# Designing a minibinder for a GyrI-like domain

A site that mixes greasy and polar side chains poses a chemical problem: covering the nonpolar surface pays, but any polar group buried along the way loses its water and needs a new partner. The target here, a GyrI-like domain-containing protein from an unclassified Rhodoblastus, offered such a site, with aromatic and aliphatic residues among charged and hydrogen-bonding ones.

Target sequence: MLEAMEIVDMADFDVALIPVEVEAARIRDVMGSTLAELRAAVAAQGIAADGPWLTHHWRQPGEKFLFDLCLPTPRPVAATGRIRPGVISAARIARCHYVGDYSGLPGAWTAFSSWVAAQGVKTRADFWEIYLCGPASGLPPQEWRTELVKPLD

Starting binder, 78 residues in three helices: DIYFAIYQLLFYYAINLDAGSRRRVKRQLRRLLRRLERYYRDNHSYSSDDDDDDERYRIARSAVKSVLSQLDEEEEQQ

Predicted structure:
């Protein structure tokens, strides 16, 4: 179920990130351990990062995925191993919320992308998803909430 | 785009912890695979002279089959 489709200005914010390049068939092998690694590294630096995690995708998914796995931070992290400080840059964005389990996300992106096209705006190639409420919440899957973001030119 | 939908489902399979959602993703992947095979057949027979379309199709089909095989193995381990 899609909610709150809008165009707004977004301020930049700091993230701790791990860049991920992985074949589609192997994402499951790395996803959980990569997120755990990121959370542990941020905590080891004494940084409180209580916000939802997100994936920032540099292009449409294909045989290989290319995205940053990100955790918003109140201040920049120090680079260590494969953890990097980053910034999600200020931009004009289209955004919406998808409510439901993750099997409905492809349909949500189709509907949201159609809405964005109808607004007559130019879009960038990247996009991100913010997992506001997901499996770790303990809530039923029909109550999960994912924010979809498409930056504009 | 059917390729975009397939790769999104593969990603969401990877981050899904709920068994019921995995079952739904499995069914959706099977439906999309059949649609992809139909789409490729219909578009390839008349208009395509580009070997990149054949490669794109084979890669996507192989990835979906690999994940479906993983899902079948996980069910047997239950």
């Amino acid at each position: 179920m899609l909610e709150a489709m809008e165009i707004v200005d977004m301020a930049d914010f700091d993230v701790a990130l791990i860049p991920v390049e992985v074949e589609a068939a192997r994402i499951r092998d790395v996803m959980g351990s990569t997120l755990a690694e990121l959370r542990a590294a941020v905590a080891a630096q004494g940084i409180a990062a209580d916000g939802p995690w997100l994936t920032h995708h540099w292009r449409q998914p294909g045989e290989k995925f290319l995205f940053d796995l990100c955790l918003p931070t109140p201040r920049p992290v120090a680079a260590t191993g494969r953890i990097r400080p980053g910034v999600i840059s200020a931009a004009r964005i289209a955004r919406c919320h998808y409510v439901g389990d993750y099997s409905g996300l492809p349909g949500a992106w189709t509907a949201f992308s159609s809405w964005v096209a109808a607004q007559g705006v130019k879009t960038r190639a990247d996009f991100w998803e913010i997992y506001l409420c997901g499996p770790a919440s303990g809530l039923p899957p029909q109550e999960w909430r994912t924010e979809l973001v498409k930056p504009l030119d | 785009d059917i390729y975009f939908a397939i790769y999104q489902l593969l990603f969401y399979y990877a981050i899904n912890l709920d068994a019921g959602s995995r079952r739904r993703v499995k069914r959706q992947l099977r439906r999309l695979l059949r649609r992809l095979e139909r789409y490729y057949r219909d578009n390839h027979s008349y208009s395509s002279d580009d070997d990149d379309d054949d490669e794109r199709y084979r890669i996507a089909r192989s990835a979906v089959k690999s994940v479906l095989s993983q899902l079948d193995e996980e069910e047997e381990q239950q």

Every structure and effect described here came from a computed prediction of the interface, and none was measured. Each variant was built on, and compared with, the best design so far, called the template. Mutations always refer to the binder.

## 1. L10I

Against the starting design, L10I was predicted to be better. This helix 1 leucine had only grazed target A24, whereas isoleucine packed against it, and binder Q8 gained contact with target P61. Branching closer to the backbone probably suited the small alanine surface. The variant became the template.

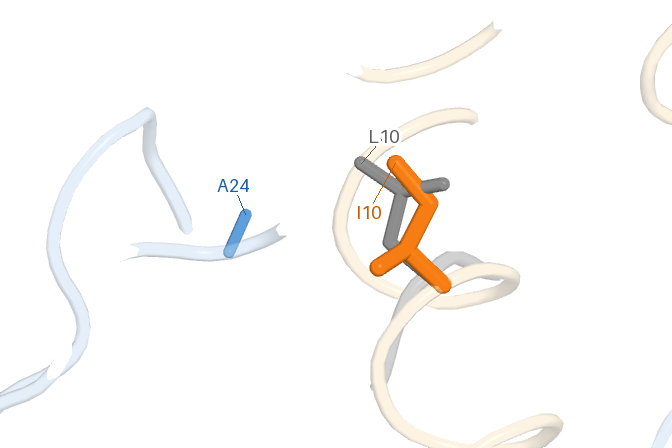
L10I beside target A24, with the old side chain gray, the new one orange and target residues blue. Dashes in these pictures mark polar contacts in a single prediction; the text goes by what most predictions agree on, which may be fewer bonds.

## 2. Q8A, D18L and I59F

Q8A, D18L and I59F were expected to weaken the complex greatly. In the template, Q8 in helix 1 had rested on target P61 and P106, loop residue D18 had brushed target P141, and I59 in helix 3 had lain against target E63. The variant could not be placed reliably on the target, so contacts could not explain the loss. The template stayed.

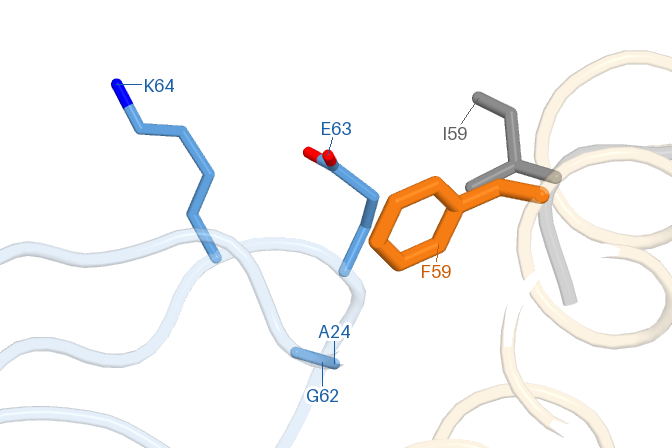
I59F laid onto the earlier design's pose, near target A24, G62, E63 and K64.

## 3. Y7I, L9M, F11L and Y12F

Y7I, L9M, F11L and Y12F, all in helix 1, were a probable impairment and were dropped. I7 lost the tyrosine's contacts with target A24, G62 and E63, and M9 kept target P106 but not S103. F11 had reached target I27, T55, H57, F65 and F67, while leucine held only H57 and F65. Without a hydroxyl, F12 lost the hydrogen bonds to target W109 and E129. The binder shifted, plausibly because several anchors had shrunk at once.

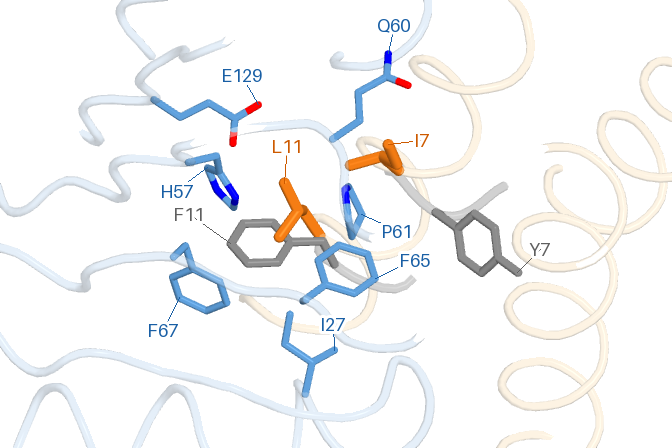
F11L and Y7I with target I27, H57, Q60, P61, F65, F67 and E129.

## 4. Y7F and F11Y

The prediction placed Y7F with F11Y far below the template. F7 no longer touched target A24 or F65. Y11 kept most of the phenylalanine's packing and made hydrogen bonds to target T55 and Y131. Those bonds may not have repaid the cost of burying a hydroxyl, or the loss may have come from position 7. Neither mutation was kept.

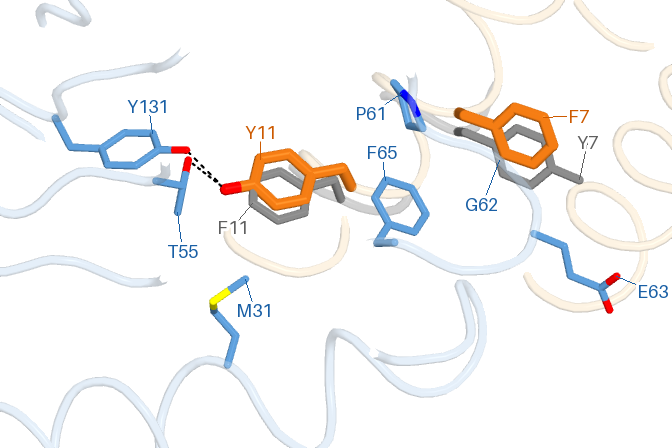
F11Y and Y7F with target M31, T55, P61, G62, E63, F65 and Y131.

## 5. I15L, L17P and I59A

With I15L, L17P and I59A, the binder was predicted to grip the target better. At the end of helix 1, L15 met the same target residues as isoleucine: M31, W53, Y102 and Y131. Loop position 17 traded target Y102 for P135, and A59 still reached target E63. Binder I10 and A14 gained target F65 and M31, respectively. Leucine may have fitted better, or proline may have stiffened the loop. All three entered the template.

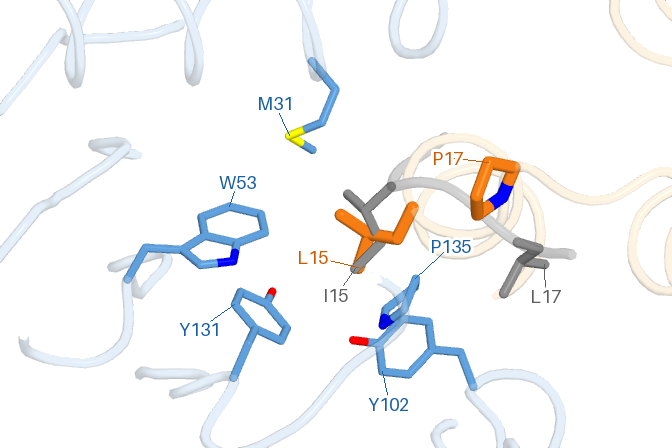
I15L and L17P with target M31, W53, Y102, Y131 and P135.

## 6. F4Y, Y13W and R22K

With F4Y, Y13W and R22K, modelled engagement was comparable to the template's. Early in helix 1, Y4 added a hydrogen bond to target Q60 and packing on P61. Further along, W13 still lay against target R28 but lost the tyrosine's hydrogen bond. In helix 2, K22 no longer held a positive charge near that arginine. Gains and losses may have cancelled, and the template stood.

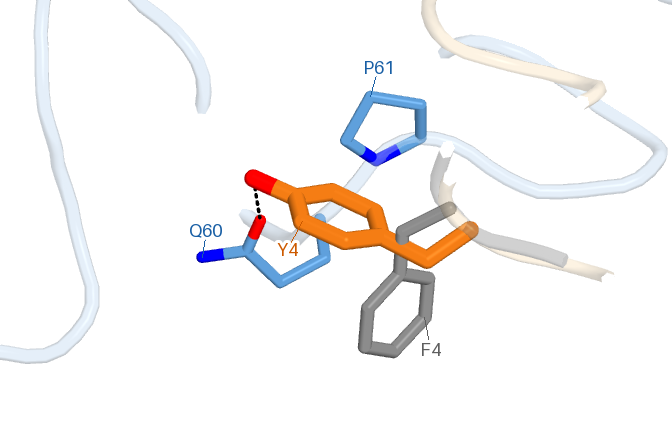
F4Y beside target Q60 and P61.

## 7. L15V and A59M

Relative to the template, L15V with A59M was computed to be worse, and both were discarded. The shorter valine kept target W53, Y102 and Y131 but lost M31. M59 packed on target E63, as alanine had. Underfilling the nonpolar space at position 15 was a plausible cause, though it was not isolated.

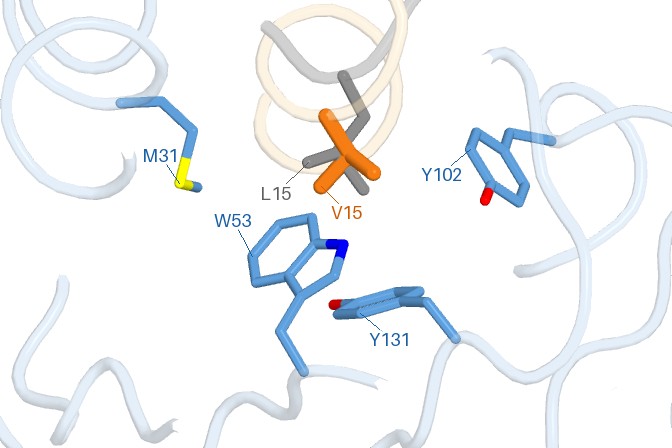
L15V with target M31, W53, Y102 and Y131.

## 8. R22Y

R22Y was expected to leave the complex essentially unchanged. Tyrosine removed the positive charge near target R28 and made only glancing contact there. That apparent repulsion probably cost little, perhaps because water screened it. The template kept R22.

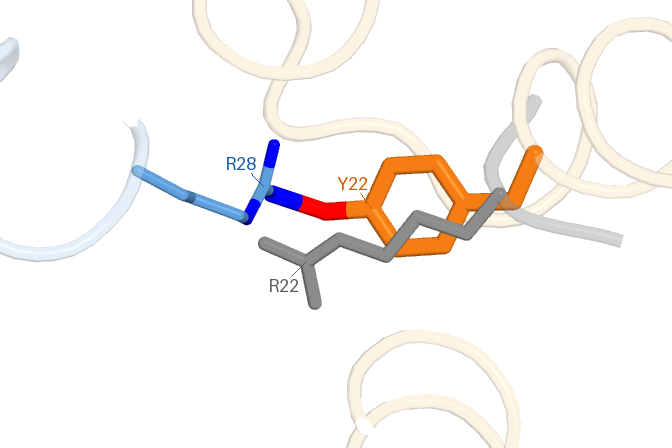
R22Y beside target R28.

## 9. F11M and L15F

F11M with L15F was a probable impairment, and a large one. M11 kept target I27, H57 and F65 but lost M31, T55 and F67, suggesting that a flexible chain could not fill the ring's space. F15 had the same partners as leucine, though its bulk may have strained the fit. The pair was not kept.

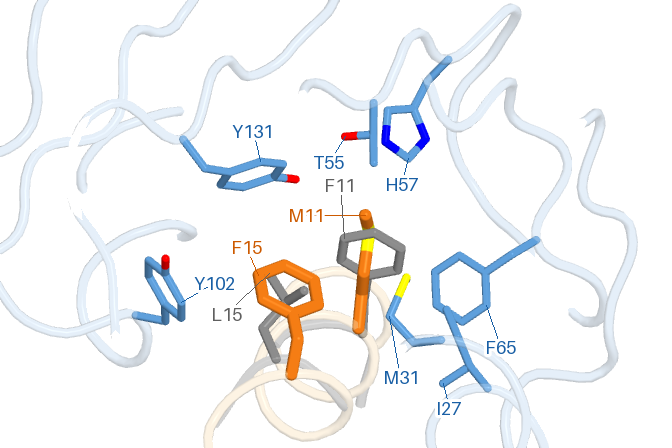
F11M and L15F with target I27, M31, T55, H57, F65, Y102 and Y131.

## 10. Y7N and E55H

Y7N with E55H was predicted to fall far below the template, which remained in place. Tyrosine had spanned target A24, the P61–E63 loop and F65, whereas the small, polar asparagine reached only P61 and F65. In helix 3, H55 packed on target E63, which glutamate had scarcely met. Losing the ring's broad cover was the likelier cause.

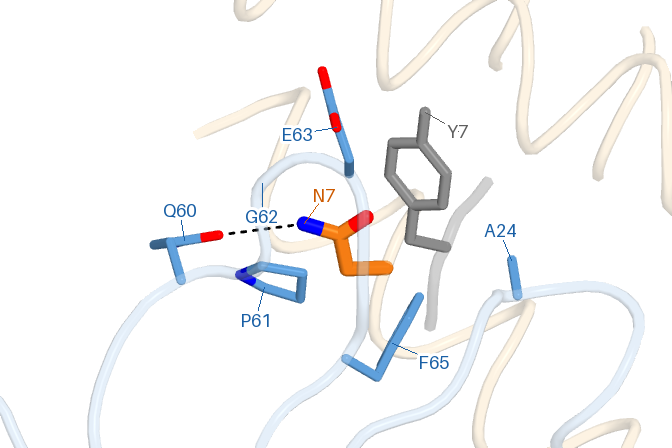
Y7N with target A24, Q60, P61, G62, E63 and F65.

## 11. A14V and R22Q

With A14V and R22Q, the binder's predicted grip was worse, and neither was retained. V14 in helix 1 met target I27, R28 and M31, just as alanine had, while Q22 had no lasting contact. Since other replacements of R22 had been tolerated, valine was the stronger suspect: its branched side chain may have crowded a tight spot, and it favors helices less than alanine does.

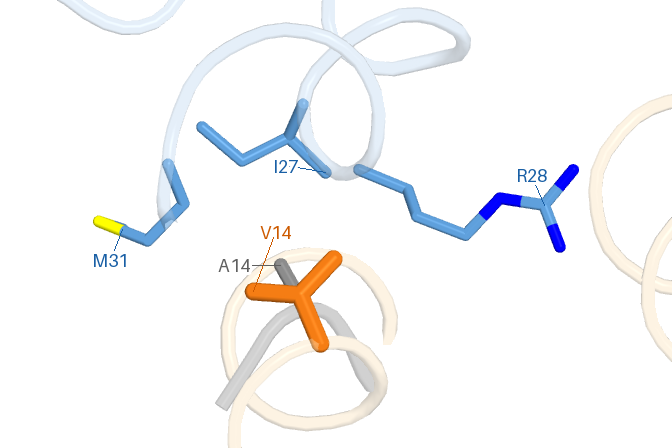
A14V with target I27, R28 and M31.

## 12. Q8M, Y12R and D42Y

Q8M, Y12R and D42Y left computed engagement about where it had been. M8 added target P61 and W109 to the glutamine's contact with P106. R12 kept the packing on target Y102, L105 and P106, and replaced the hydrogen bond to target E129 with a salt bridge. Position 42 in helix 2 stayed clear of the target. Arginine's long chain and polar tip apparently could stand in for tyrosine, at least alongside M8. The template was unchanged.

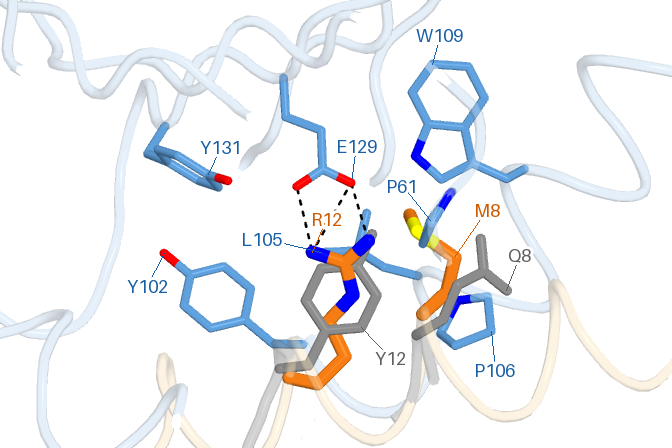
Y12R and Q8M with target P61, Y102, L105, P106, W109, E129 and Y131.

## 13. A5T and L9T

Compared with the template, A5T with L9T was predicted to be better. Neither helix 1 position had held a steady contact, and both threonines merely skimmed target P106. Elsewhere, binder N16, P17 and V67 gained target P135, R28 and A25, respectively, while binder Q8 and I10 lost packing. These mixed changes did not clearly explain the gain. Both mutations joined the template.

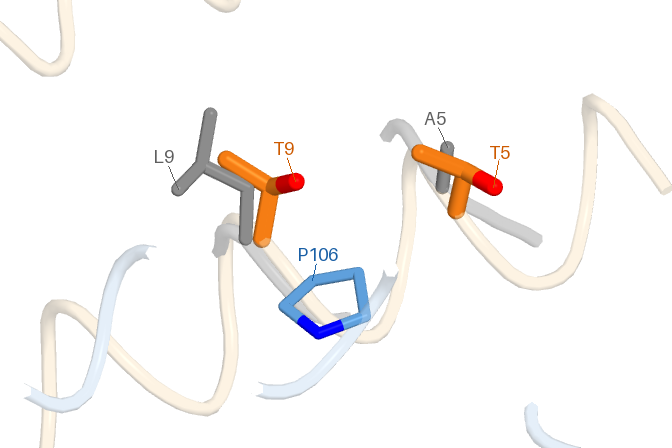
L9T and A5T beside target P106.

## 14. E55R

E55R was expected to make little difference to the complex. Neither side chain at this helix 3 position kept contact with the target, which probably explained why even reversing the charge went unfelt. E55 stayed.

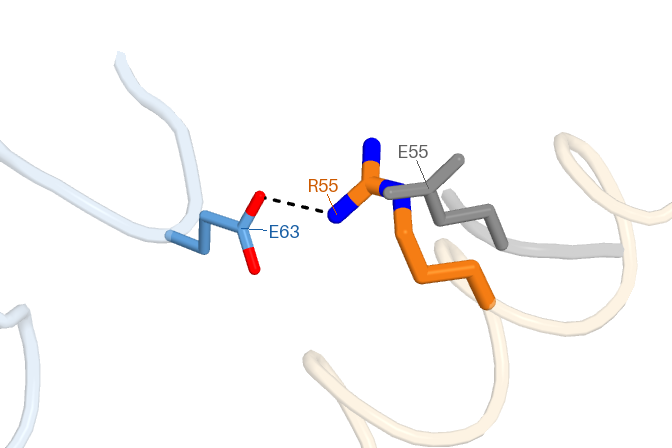
E55R with target E63.

## 15. A63F

A63F was a probable impairment and was set aside. The helix 3 alanine had lightly touched target A24 and A25, and phenylalanine packed on target F65 instead. Meanwhile binder F4 moved from target Q60 and P61 to F127, and binder Y7 lost target A24. The added ring seemed to disturb the seating of helix 1.

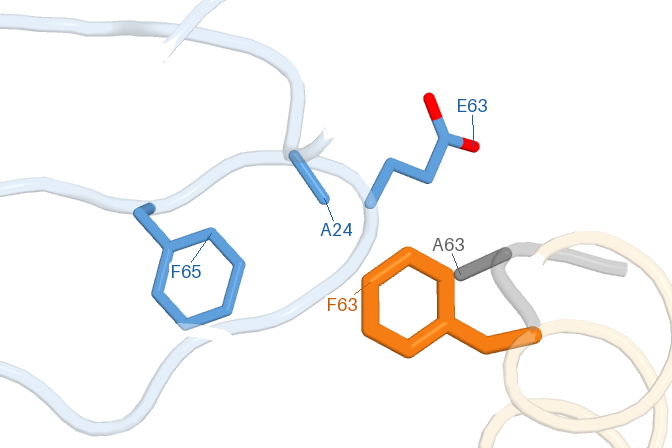
A63F with target A24, E63 and F65.

## 16. F4Q and Y13W

The prediction put F4Q with Y13W level with the template, so neither was adopted. Q4 gave up packing on target P61 and W109 but hydrogen-bonded to Q60. W13 lay on target R28, as tyrosine had. Position 4 apparently did not need a ring.

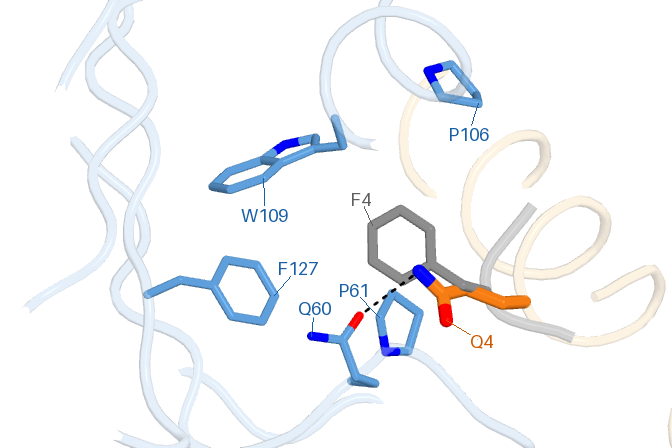
F4Q with target Q60, P61, P106, W109 and F127.

## 17. I10Q and L71N

With I10Q and L71N, the binder was modelled as gripping worse, and the template stood. Isoleucine had by now only skirted target A24, I27 and F65, while glutamine packed on A24. Position 71 in helix 3 grazed target R28 either way. Binder Y7, F11 and Y13 lost target A24, T55 and R28, respectively, so the polar replacements may have unsettled neighboring anchors.

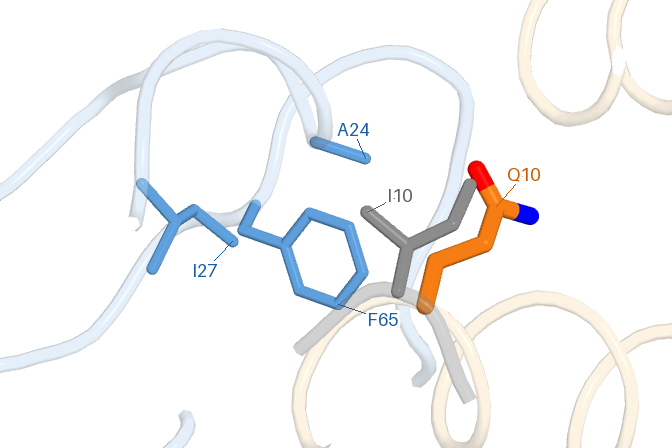
I10Q with target A24, I27 and F65.

## 18. Q8M, A63T, S66E and E74L

Q8M, A63T, S66E and E74L improved predicted engagement over the template. M8 packed on target P61, as glutamine had. In helix 3, T63 remained lightly against target A24 and A25, E66 packed on A25 where serine had only brushed it, and L74 gave up a salt bridge to target R28. The closer contact at A25 may have helped, but no one mutation could be credited. All four were kept.

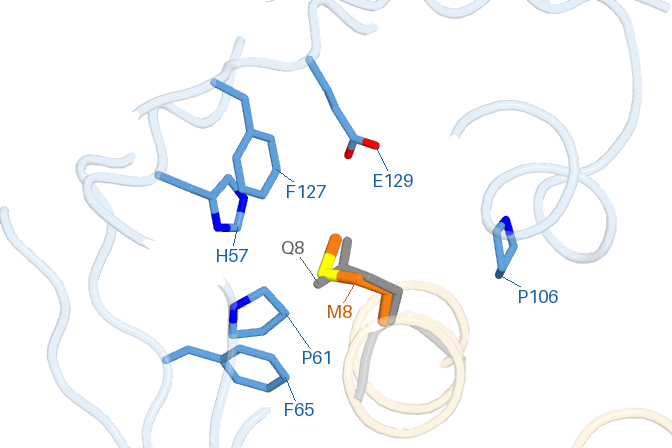
Q8M with target H57, P61, F65, P106, F127 and E129.

## What the predictions favored

Variant 18 was the best design overall, with a confidently modelled interface and predicted binding far better than the start's. It carried A5T, Q8M, L9T, L10I, I15L, L17P, I59A, A63T, S66E and E74L.

Final binder: DIYFTIYMTIFYYALNPDAGSRRRVKRQLRRLLRRLERYYRDNHSYSSDDDDDDERYRAARSTVKEVLSQLDELEEQQ

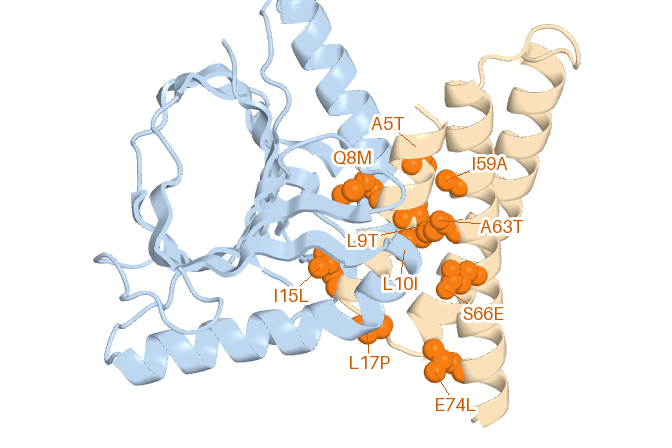
The final complex, with the target pale blue, the binder pale orange and side chains that differ from the start as orange spheres.

Helix 1 carried the interface, although most of its positions were tested only in combination. The predictions favored tyrosine at binder position 7, across target A24, P61–E63 and F65, and phenylalanine at 11, among target I27, M31, T55, H57, F65 and F67. Position 12 suited a long side chain with a polar tip for target E129, either tyrosine or possibly arginine. Isoleucine was preferred at 10, alanine at 14, and leucine at 15 against target M31, W53, Y102 and Y131.

Binder positions 4, 13, 22 and 55 were more forgiving, and small residues at 59 and 63 were compatible with the best predictions. The changes to avoid were shrinking the rings at 7 and 11 or swapping their hydroxyl, resizing 14 or 15, and putting a large ring at 63. Extra hydrogen bonds and salt bridges brought no dependable predicted gain, and the model generally favored a close fit of nonpolar side chains.